A Minibinder Against a Bacterial Glyoxalase-Family Protein

A tyrosine on a loop, its ring available for packing and its hydroxyl for hydrogen bonding, distinguished the site on this target, a bacterial glyoxalase/bleomycin resistance protein/dioxygenase. All structures and binding effects described here were computed, and none was measured.

Target sequence: MIDHVSIKVKDVEQAKAFYEAALAPLGYVKGIEYPGGMQLLVEGEPGDVWVAPLPEGAEAVPTHLALRAADAAAVAAFYEAALAAGGTDNGAPGPRDYHPGYYAAFVYDPEGNNIEAVIHDWSE

Starting binder, 72 residues: DDDGNTTTVTQTLEVGETVTTVATARGRTLTLTTTRIGDNTYTVVIEDDRGRRFEDEAVLESDSVTFIFSQR

The predicted pose of the binder on its target:
């Protein structure tokens, strides 16, 4: 299981605002915050998400992160919150042909990271 | 706390100094170890009471680093 992950960004304050808003519908709350970083966590769960600075001069490599949602409503709420926070549409909430029950939404963060909210037990 | 659920810890450092502060957040004991490695550069190590460790570098134009904790 993932203990934690760091999302390395060029604009830390922009990313803090984006991820705090976008991940809230998925149950994330802000933990510790300081001028170079922010922790987002789900109470009682592993897999904390950190926003942290990309080293100076480094080139960003776009990353894909998929996060479990509680239900389809949470997937949709993630999508709307992420777009409102400055993300770019990469796939509206809906079923996908990948596997039966796959329901997801995708938004690029402001730096091009592909953030997904997903459930695997969706039925109409 | 002053916005309904936050506390703060502020560490003030000279270049070359390391400061360790213990705080409680969300029922956990956190150890914050900060070293000022240059005029505007800091290392930050955050350890919880289960041995989990997060390490980062921060750039800020200040003698002080302020950590904000949400308590809910």
């Amino acid at each position: 299981m993932i203990d934690h992950v760091s999302i390395k960004v060029k604009d830390v304050e922009q990313a803090k605002a984006f991820y705090e808003a976008a991940l809230a519908p998925l149950g994330y709350v802000k933990g510790i915050e300081y001028p170079g970083g922010m922790q987002l966590l789900v109470e009682g769960e592993p897999g904390d998400v950190w926003v942290a600075p990309l080293p100076e001069g480094a080139e960003a490599v776009p990353t894909h992160l998929a996060l479990r949602a509680a239900d389809a409503a949470a997937v949709a709420a993630f999508y709307e919150a992420a777009l409102a926070a400055g993300g770019t549409d990469n796939g509206a909430p809906g079923p996908r042909d990948y596997h039966p029950g796959y329901y997801a939404a995708f938004v690029y963060d402001p730096e091009g990271n592909n953030i997904e909210a997903v459930i695997h037990d969706w039925s109409e | 706390d002053d916005d309904g659920n936050t506390t703060t810890v502020t560490q003030t450092l000279e270049v070359g100094e390391t400061v360790t502060t213990v705080a409680t957040a969300r029922g956990r004991t956190l150890t914050l170890t900060t070293t000022r490695i240059g005029d505007n550069t800091y290392t930050v190590v955050i350890e919880d009471d289960r041995g989990r460790r997060f390490e980062d570098e921060a750039v800020l134009e200040s003698d002080s680093v302020t950590f904000i904790f949400s308590q809910r």

That tyrosine, target Tyr34, lay against binder Val44, Ile46 and Phe67. The binder's sixth strand made backbone hydrogen bonds with target Gly31 and Glu33, while its fifth ran past target Trp50. Each trial mutated the running best, initially this 72-residue binder.

Trial 1. Phe54 to Ile and Thr66 to Leu changed a fifth-strand ring resting on target Trp50 and a sixth-strand residue grazing target Glu33, Tyr34 and Pro35. The variant was predicted to bind worse. It could not be placed reliably on the target, so no contacts explained the result.

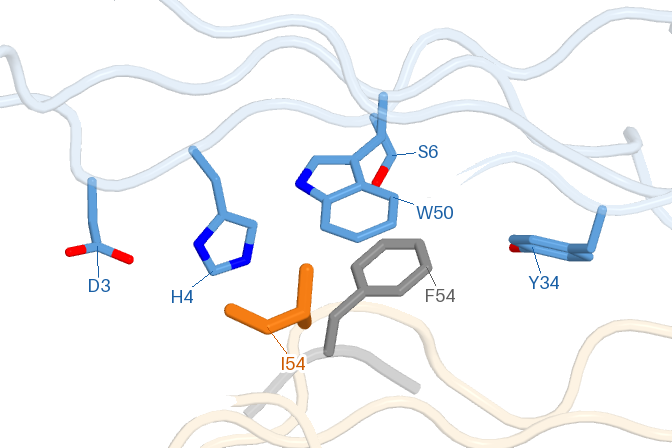
Phe54 to Ile, with the old side chain gray, the new one orange, and target residues including Tyr34 and Trp50 blue. These views use one predicted model apiece and draw its polar contacts as dashes; some don't hold up in repeat predictions, and the text doesn't count them.

Trial 2. Val44 to Met, Arg52 to Lys and Phe69 to Tyr altered residues touching, respectively, target Tyr34, the acidic pair Asp3 and Asp48, and Ile32. Computed binding stayed about level, and the start remained the running best. Each replacement preserved the packing, although the lysine formed a salt bridge only with target Asp48.

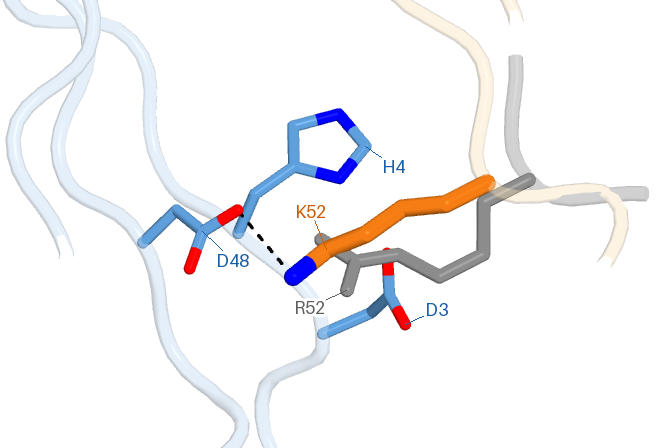
Arg52 to Lys beside target Asp3, His4 and Asp48.

Trial 3. Thr34 to Ser, in the third strand, and Arg72 to Ala, at the chain's end, replaced binder residues without lasting target contact. The variant was about equal by the score and was not kept. Neither new residue engaged the target, which probably explained the indifference, despite some shifted contacts elsewhere.

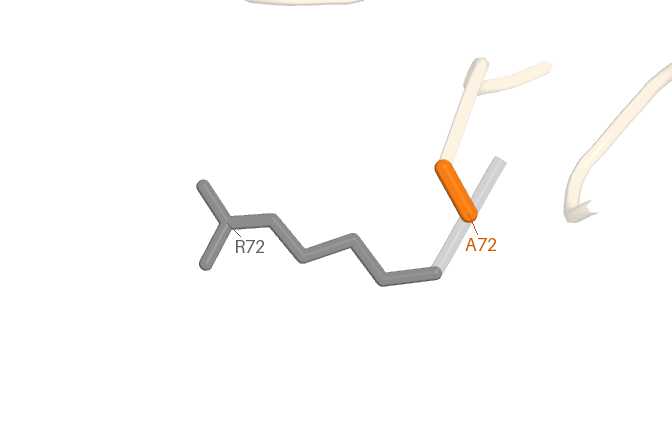
Arg72 to Ala, with no target residue near enough to be drawn.

Trial 4. Ile46 to Trp, Thr66 to Trp and Phe69 to Asn came together. Ile46 had nestled among target Ile32, Tyr34 and Trp50, Thr66 had brushed target Glu33 through Pro35, and Phe69 had covered target Ile32. Computed binding went down, and no dependable complex emerged. Crowding by the tryptophans or lost nonpolar contact could have contributed.

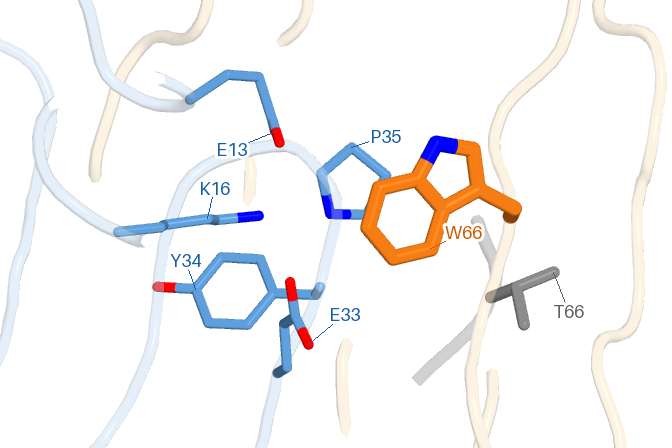
Thr66 to Trp near target Glu33, Tyr34 and Pro35.

Trial 5. Phe69 to Leu and Ser70 to Asn changed sixth-strand neighbors, the first lying on target Ile32 and the second hydrogen-bonded to the backbone of target Lys30 and Gly31. The design was predicted to bind far better and became the running best. Leu69 stayed on target Ile32, joined by binder Leu30. Asn70 kept the strand pairing and added hydrogen bonds to target Glu33 and the Gly31 backbone. The amide plausibly reinforced the paired strands, though the leucine may have shared the credit.

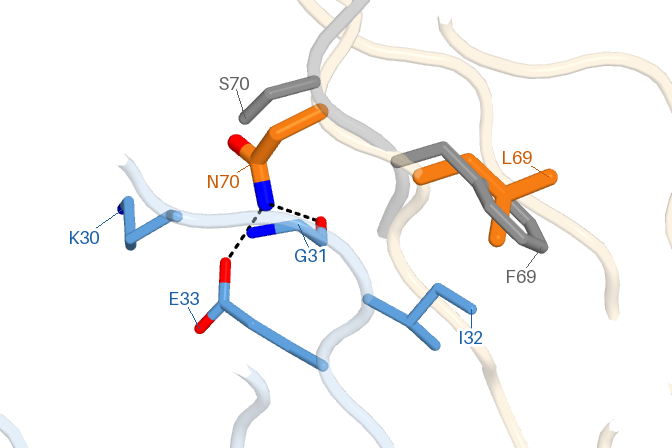
Ser70 to Asn and Phe69 to Leu along target Lys30, Gly31, Ile32 and Glu33.

Trial 6. The mutations were Asp56 to Glu, Phe67 to Tyr and Arg72 to Lys. Asp56 had engaged target Lys8 and Tyr34, Phe67 had touched that same tyrosine, and Arg72 had skimmed target Val29 and Lys30. Computed binding went up, and all three were carried forward. Glu56 kept the salt bridge to target Lys8 but traded Tyr34 for Pro53, Tyr67 reached both target Ile32 and Tyr34, and Lys72 made no lasting contact. Broader packing may have supplied the gain.

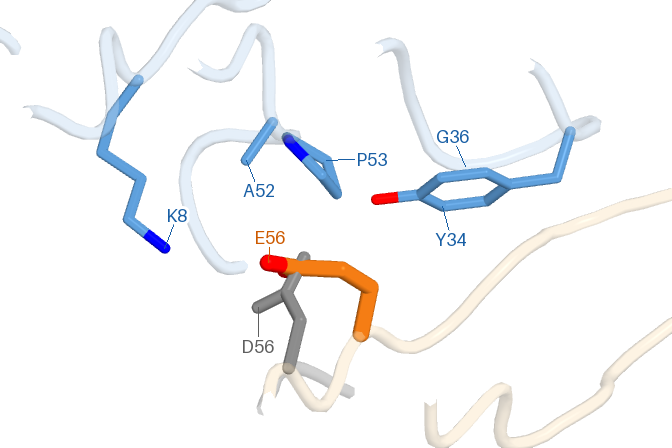
Asp56 to Glu among target Lys8, Tyr34 and Pro53.

Trial 7. Val22 to Thr and Asp48 to Thr, at binder positions without steady contact, accompanied Asn70 to Ser, which removed the amide bonded to target Gly31 and Glu33. The variant was far inferior by the score. Serine preserved the backbone pairing but lost both additional hydrogen bonds. That loss was the likeliest cause, although the threonines could have affected the binder's own sheet.

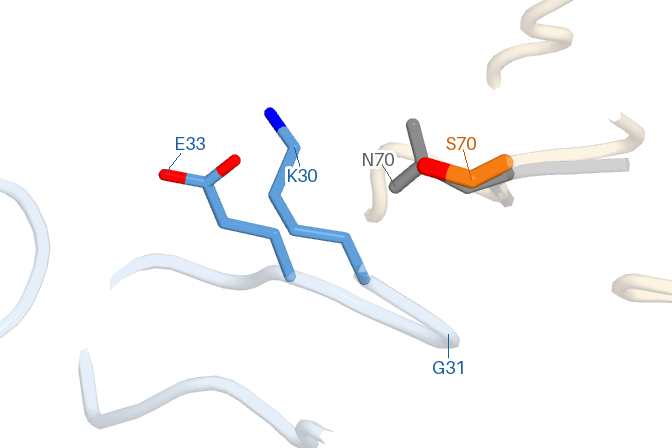
Asn70 to Ser beside target Lys30, Gly31 and Glu33.

Trial 8. Glu56 to Leu replaced the salt-bridge partner of target Lys8, and Leu69 to Asp replaced a side chain seated on target Ile32. Computed binding went down sharply. Leu56 touched target Tyr34 but offered the lysine no charge, while Asp69 hardly reached the target. Binder Ile46 and Tyr67 also left target Ile32. Both mutations appeared mismatched, putting hydrocarbon near a charge and a charge near hydrocarbon.

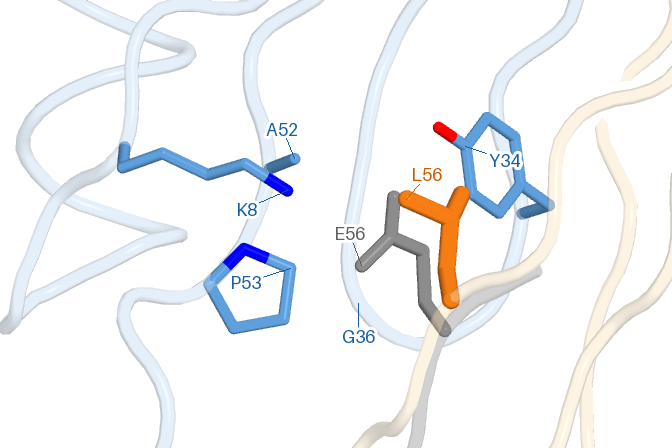
Glu56 to Leu near target Lys8, Tyr34 and Pro53.

Trial 9. Arg50 to Trp, Arg52 to Asp and Phe54 to Ala altered a loop contact with target Pro46, salt bridges to target Asp3 and Asp48, and packing on target His4 and Trp50. The design was predicted to bind far worse. Binder Trp50 moved to target Gly44 and Glu45, Asp52 sat close to both target aspartates, and Ala54 retained only target Trp50. Charge repulsion and reduced packing probably outweighed a new hydrogen bond from Asp52 to target His4.

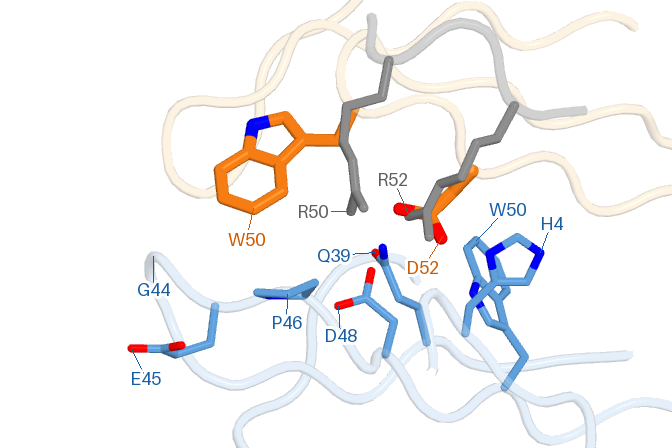
Arg52 to Asp and Arg50 to Trp, with target His4, Glu45, Pro46, Asp48 and Trp50.

Trial 10. Arg52 to Tyr, Glu56 to Asp and Ala58 to Ile all fell in the fifth strand. The old residues had met target Asp3 and Asp48, Lys8 and Pro53, and Pro35, respectively. Superior by the score, this variant became the running best. Tyr52 lay against target Asp3, His4, Asp48 and Trp50, hydrogen-bonding to the last two. Asp56 held target Lys8 and regained Tyr34, and Ile58 covered target Pro35 and Gly36. Together these contacts apparently more than repaid the arginine's lost salt bridges.

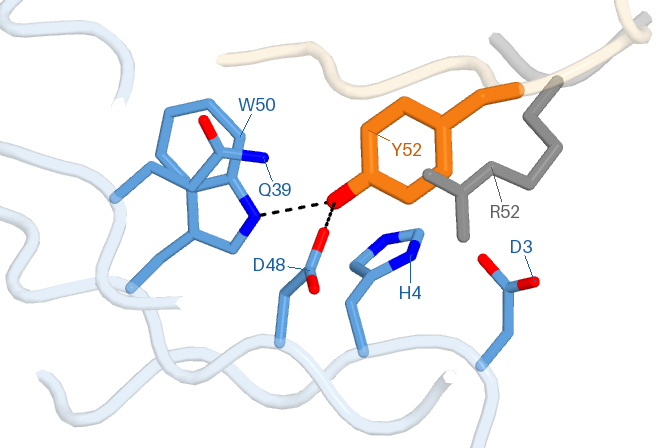
Arg52 to Tyr among target Asp3, His4, Asp48 and Trp50, with the old binder laid onto the new pose.

Trial 11. Arg26 to Phe changed a loop residue bonded to target Glu43 and the Lys30 backbone, and Val44 to Leu enlarged a neighbor of target Tyr34. Computed binding went down. Phe26 settled on target Gly31 and Ile32, while Leu44 kept the valine's partner. The ring's packing seemed a poor exchange for a salt bridge and a hydrogen bond.

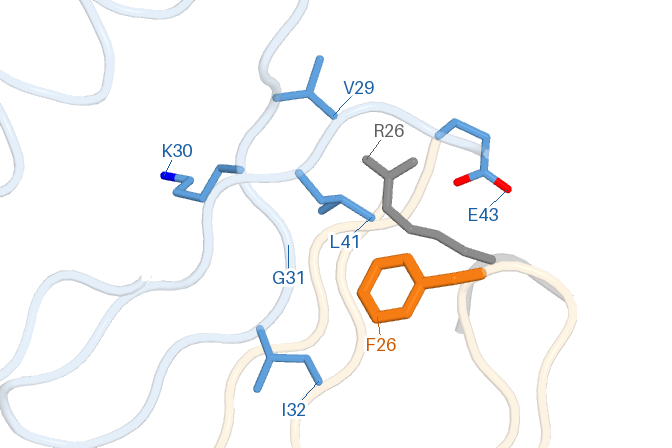
Arg26 to Phe near target Lys30, Gly31, Ile32 and Glu43.

Trial 12. Tyr52 to Arg and Asn70 to Tyr replaced the hydrogen-bond partners of target Asp48 and Trp50, and of target Gly31 and Glu33. The variant was predicted to bind about equally well and was not adopted. Arg52 formed a salt bridge with target Asp48, and Tyr70 hydrogen-bonded to target Lys30 and Glu33. Either both were adequate substitutes, or a gain at one position offset a loss at the other.

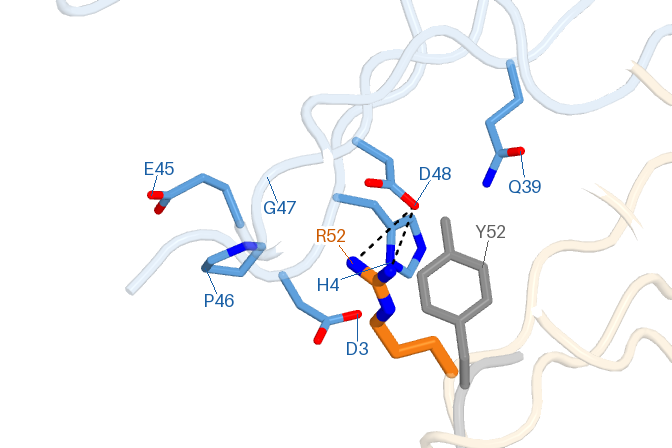
Tyr52 to Arg beside target Asp3, His4 and Asp48.

Trial 13. Ile46 to Val, Ile58 to Leu and Asn70 to Gln were tried together. Ile46 had spanned target Ile32, Tyr34 and Trp50, Ile58 had covered target Pro35 and Gly36, and Asn70 had bonded to target Gly31 and Glu33. The result was inferior by the score. Val46 reached only target Ile32, Leu58 shifted to target Tyr34, and Gln70 kept the backbone pairing without the extra hydrogen bonds. Length and branching appeared to matter even with the chemistry conserved.

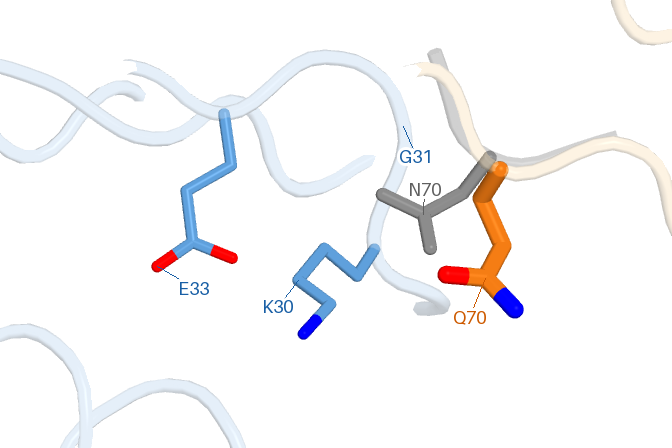
Asn70 to Gln alongside target Lys30, Gly31 and Glu33.

Trial 14. Phe54 to Leu replaced a ring touching target Tyr34 and Trp50, and Val65 to Leu lengthened a sixth-strand side chain on target Pro35. The pair was predicted to bind worse. Leu65 kept its proline contact, but Leu54 no longer reached target Trp50, and binder Tyr52 lost hold of target Asp48. The broader ring may have been needed to span both aromatic residues.

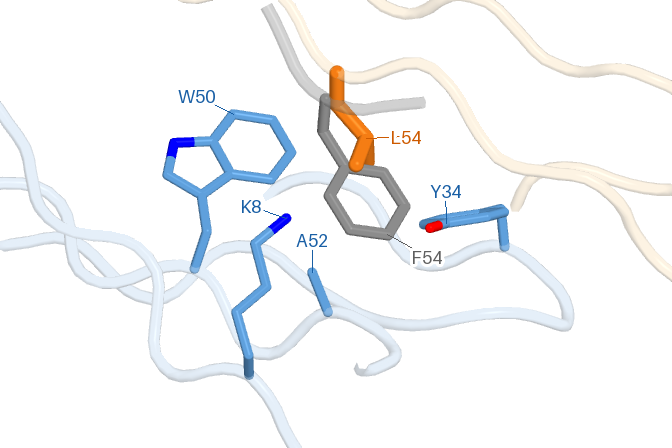
Phe54 to Leu near target Tyr34 and Trp50, with the old binder superimposed on the new pose.

Trial 15. Tyr52 to Arg, at the patch around target Asp48 and Trp50, was combined with Val65 to Ile, over target Pro35. Computed binding went down. Arg52 formed salt bridges with target Asp3 and Asp48 but lacked the tryptophan contact, while Ile65 stayed on the proline. Read with trial 10, this suggested a preference for Tyr52, perhaps masked by Tyr70 in trial 12, although extra bulk at binder position 65 could also have hurt.

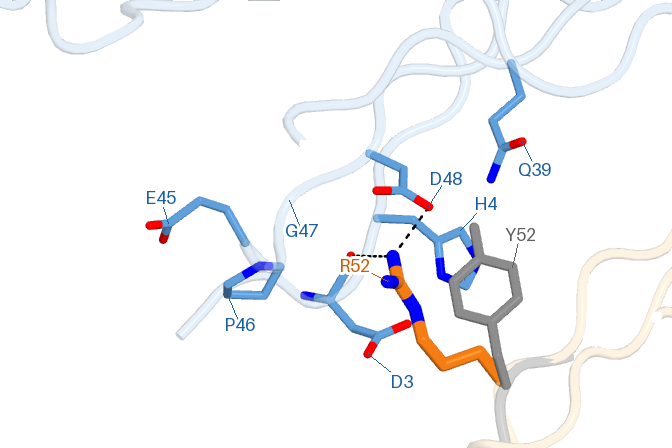
Tyr52 to Arg with target Asp3, His4, Gln39 and Asp48.

Trial 16. Leu60 to Gly removed a fifth-strand side chain from target Pro35, and Leu69 to Phe enlarged the one on target Ile32. The variant was far inferior by the score. Phe69 still touched the isoleucine, but Gly60 made no lasting contact, and binder Val44 and Asp56 both lost target Tyr34. Glycine may have loosened the strand as well as giving up packing, though the phenylalanine's share was not isolated.

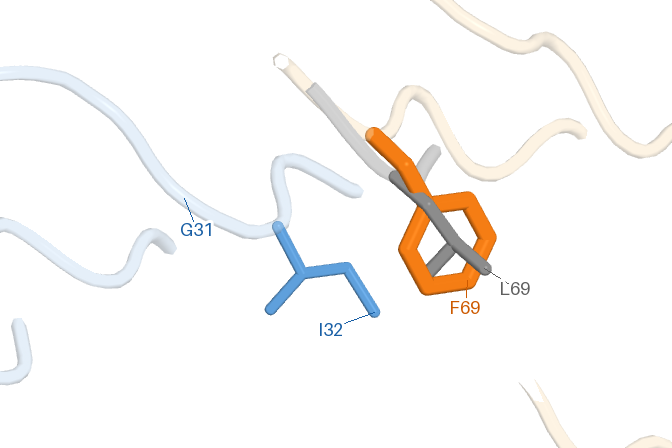
Leu69 to Phe beside target Gly31 and Ile32.

The best design overall came from trial 10. It carried Arg52 to Tyr, Ala58 to Ile, Phe67 to Tyr, Phe69 to Leu, Ser70 to Asn and Arg72 to Lys, with position 56 back at Asp. Its interface was modelled with confidence, and it was predicted to bind far better than the start.

Final sequence: DDDGNTTTVTQTLEVGETVTTVATARGRTLTLTTTRIGDNTYTVVIEDDRGYRFEDEIVLESDSVTYILNQK

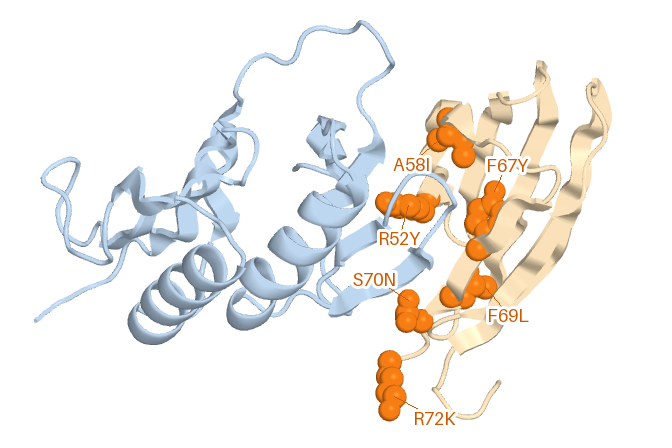
The whole final complex, with the target pale blue, the binder pale orange, and side chains that differ from the start as orange spheres.

The predictions favored a binder that paired its sixth strand, through positions 68 and 70, with target Glu33 and Gly31, and added a side-chain hydrogen bond to that glutamate. Asn70 supplied one, as did Tyr70, whereas Ser and Gln did not. They also favored well-fitted nonpolar cover: Leu30 and Leu69 on target Ile32, Val44 and Tyr67 on target Tyr34, Ile46 and Phe54 spanning target Tyr34 and Trp50, and Ile58, Leu60 and Val65 around target Pro35. The preferred polar partners were Arg26 for target Glu43, an acid at position 56 for target Lys8, and Tyr52 for target Asp48 and Trp50.

Because mutations always came in groups, each single preference remained an inference. With that limit, the predictions argued against acids at binder positions 52 and 69, smaller side chains at 46, 54 and 60, and nonpolar replacements for the charges at 26 and 56.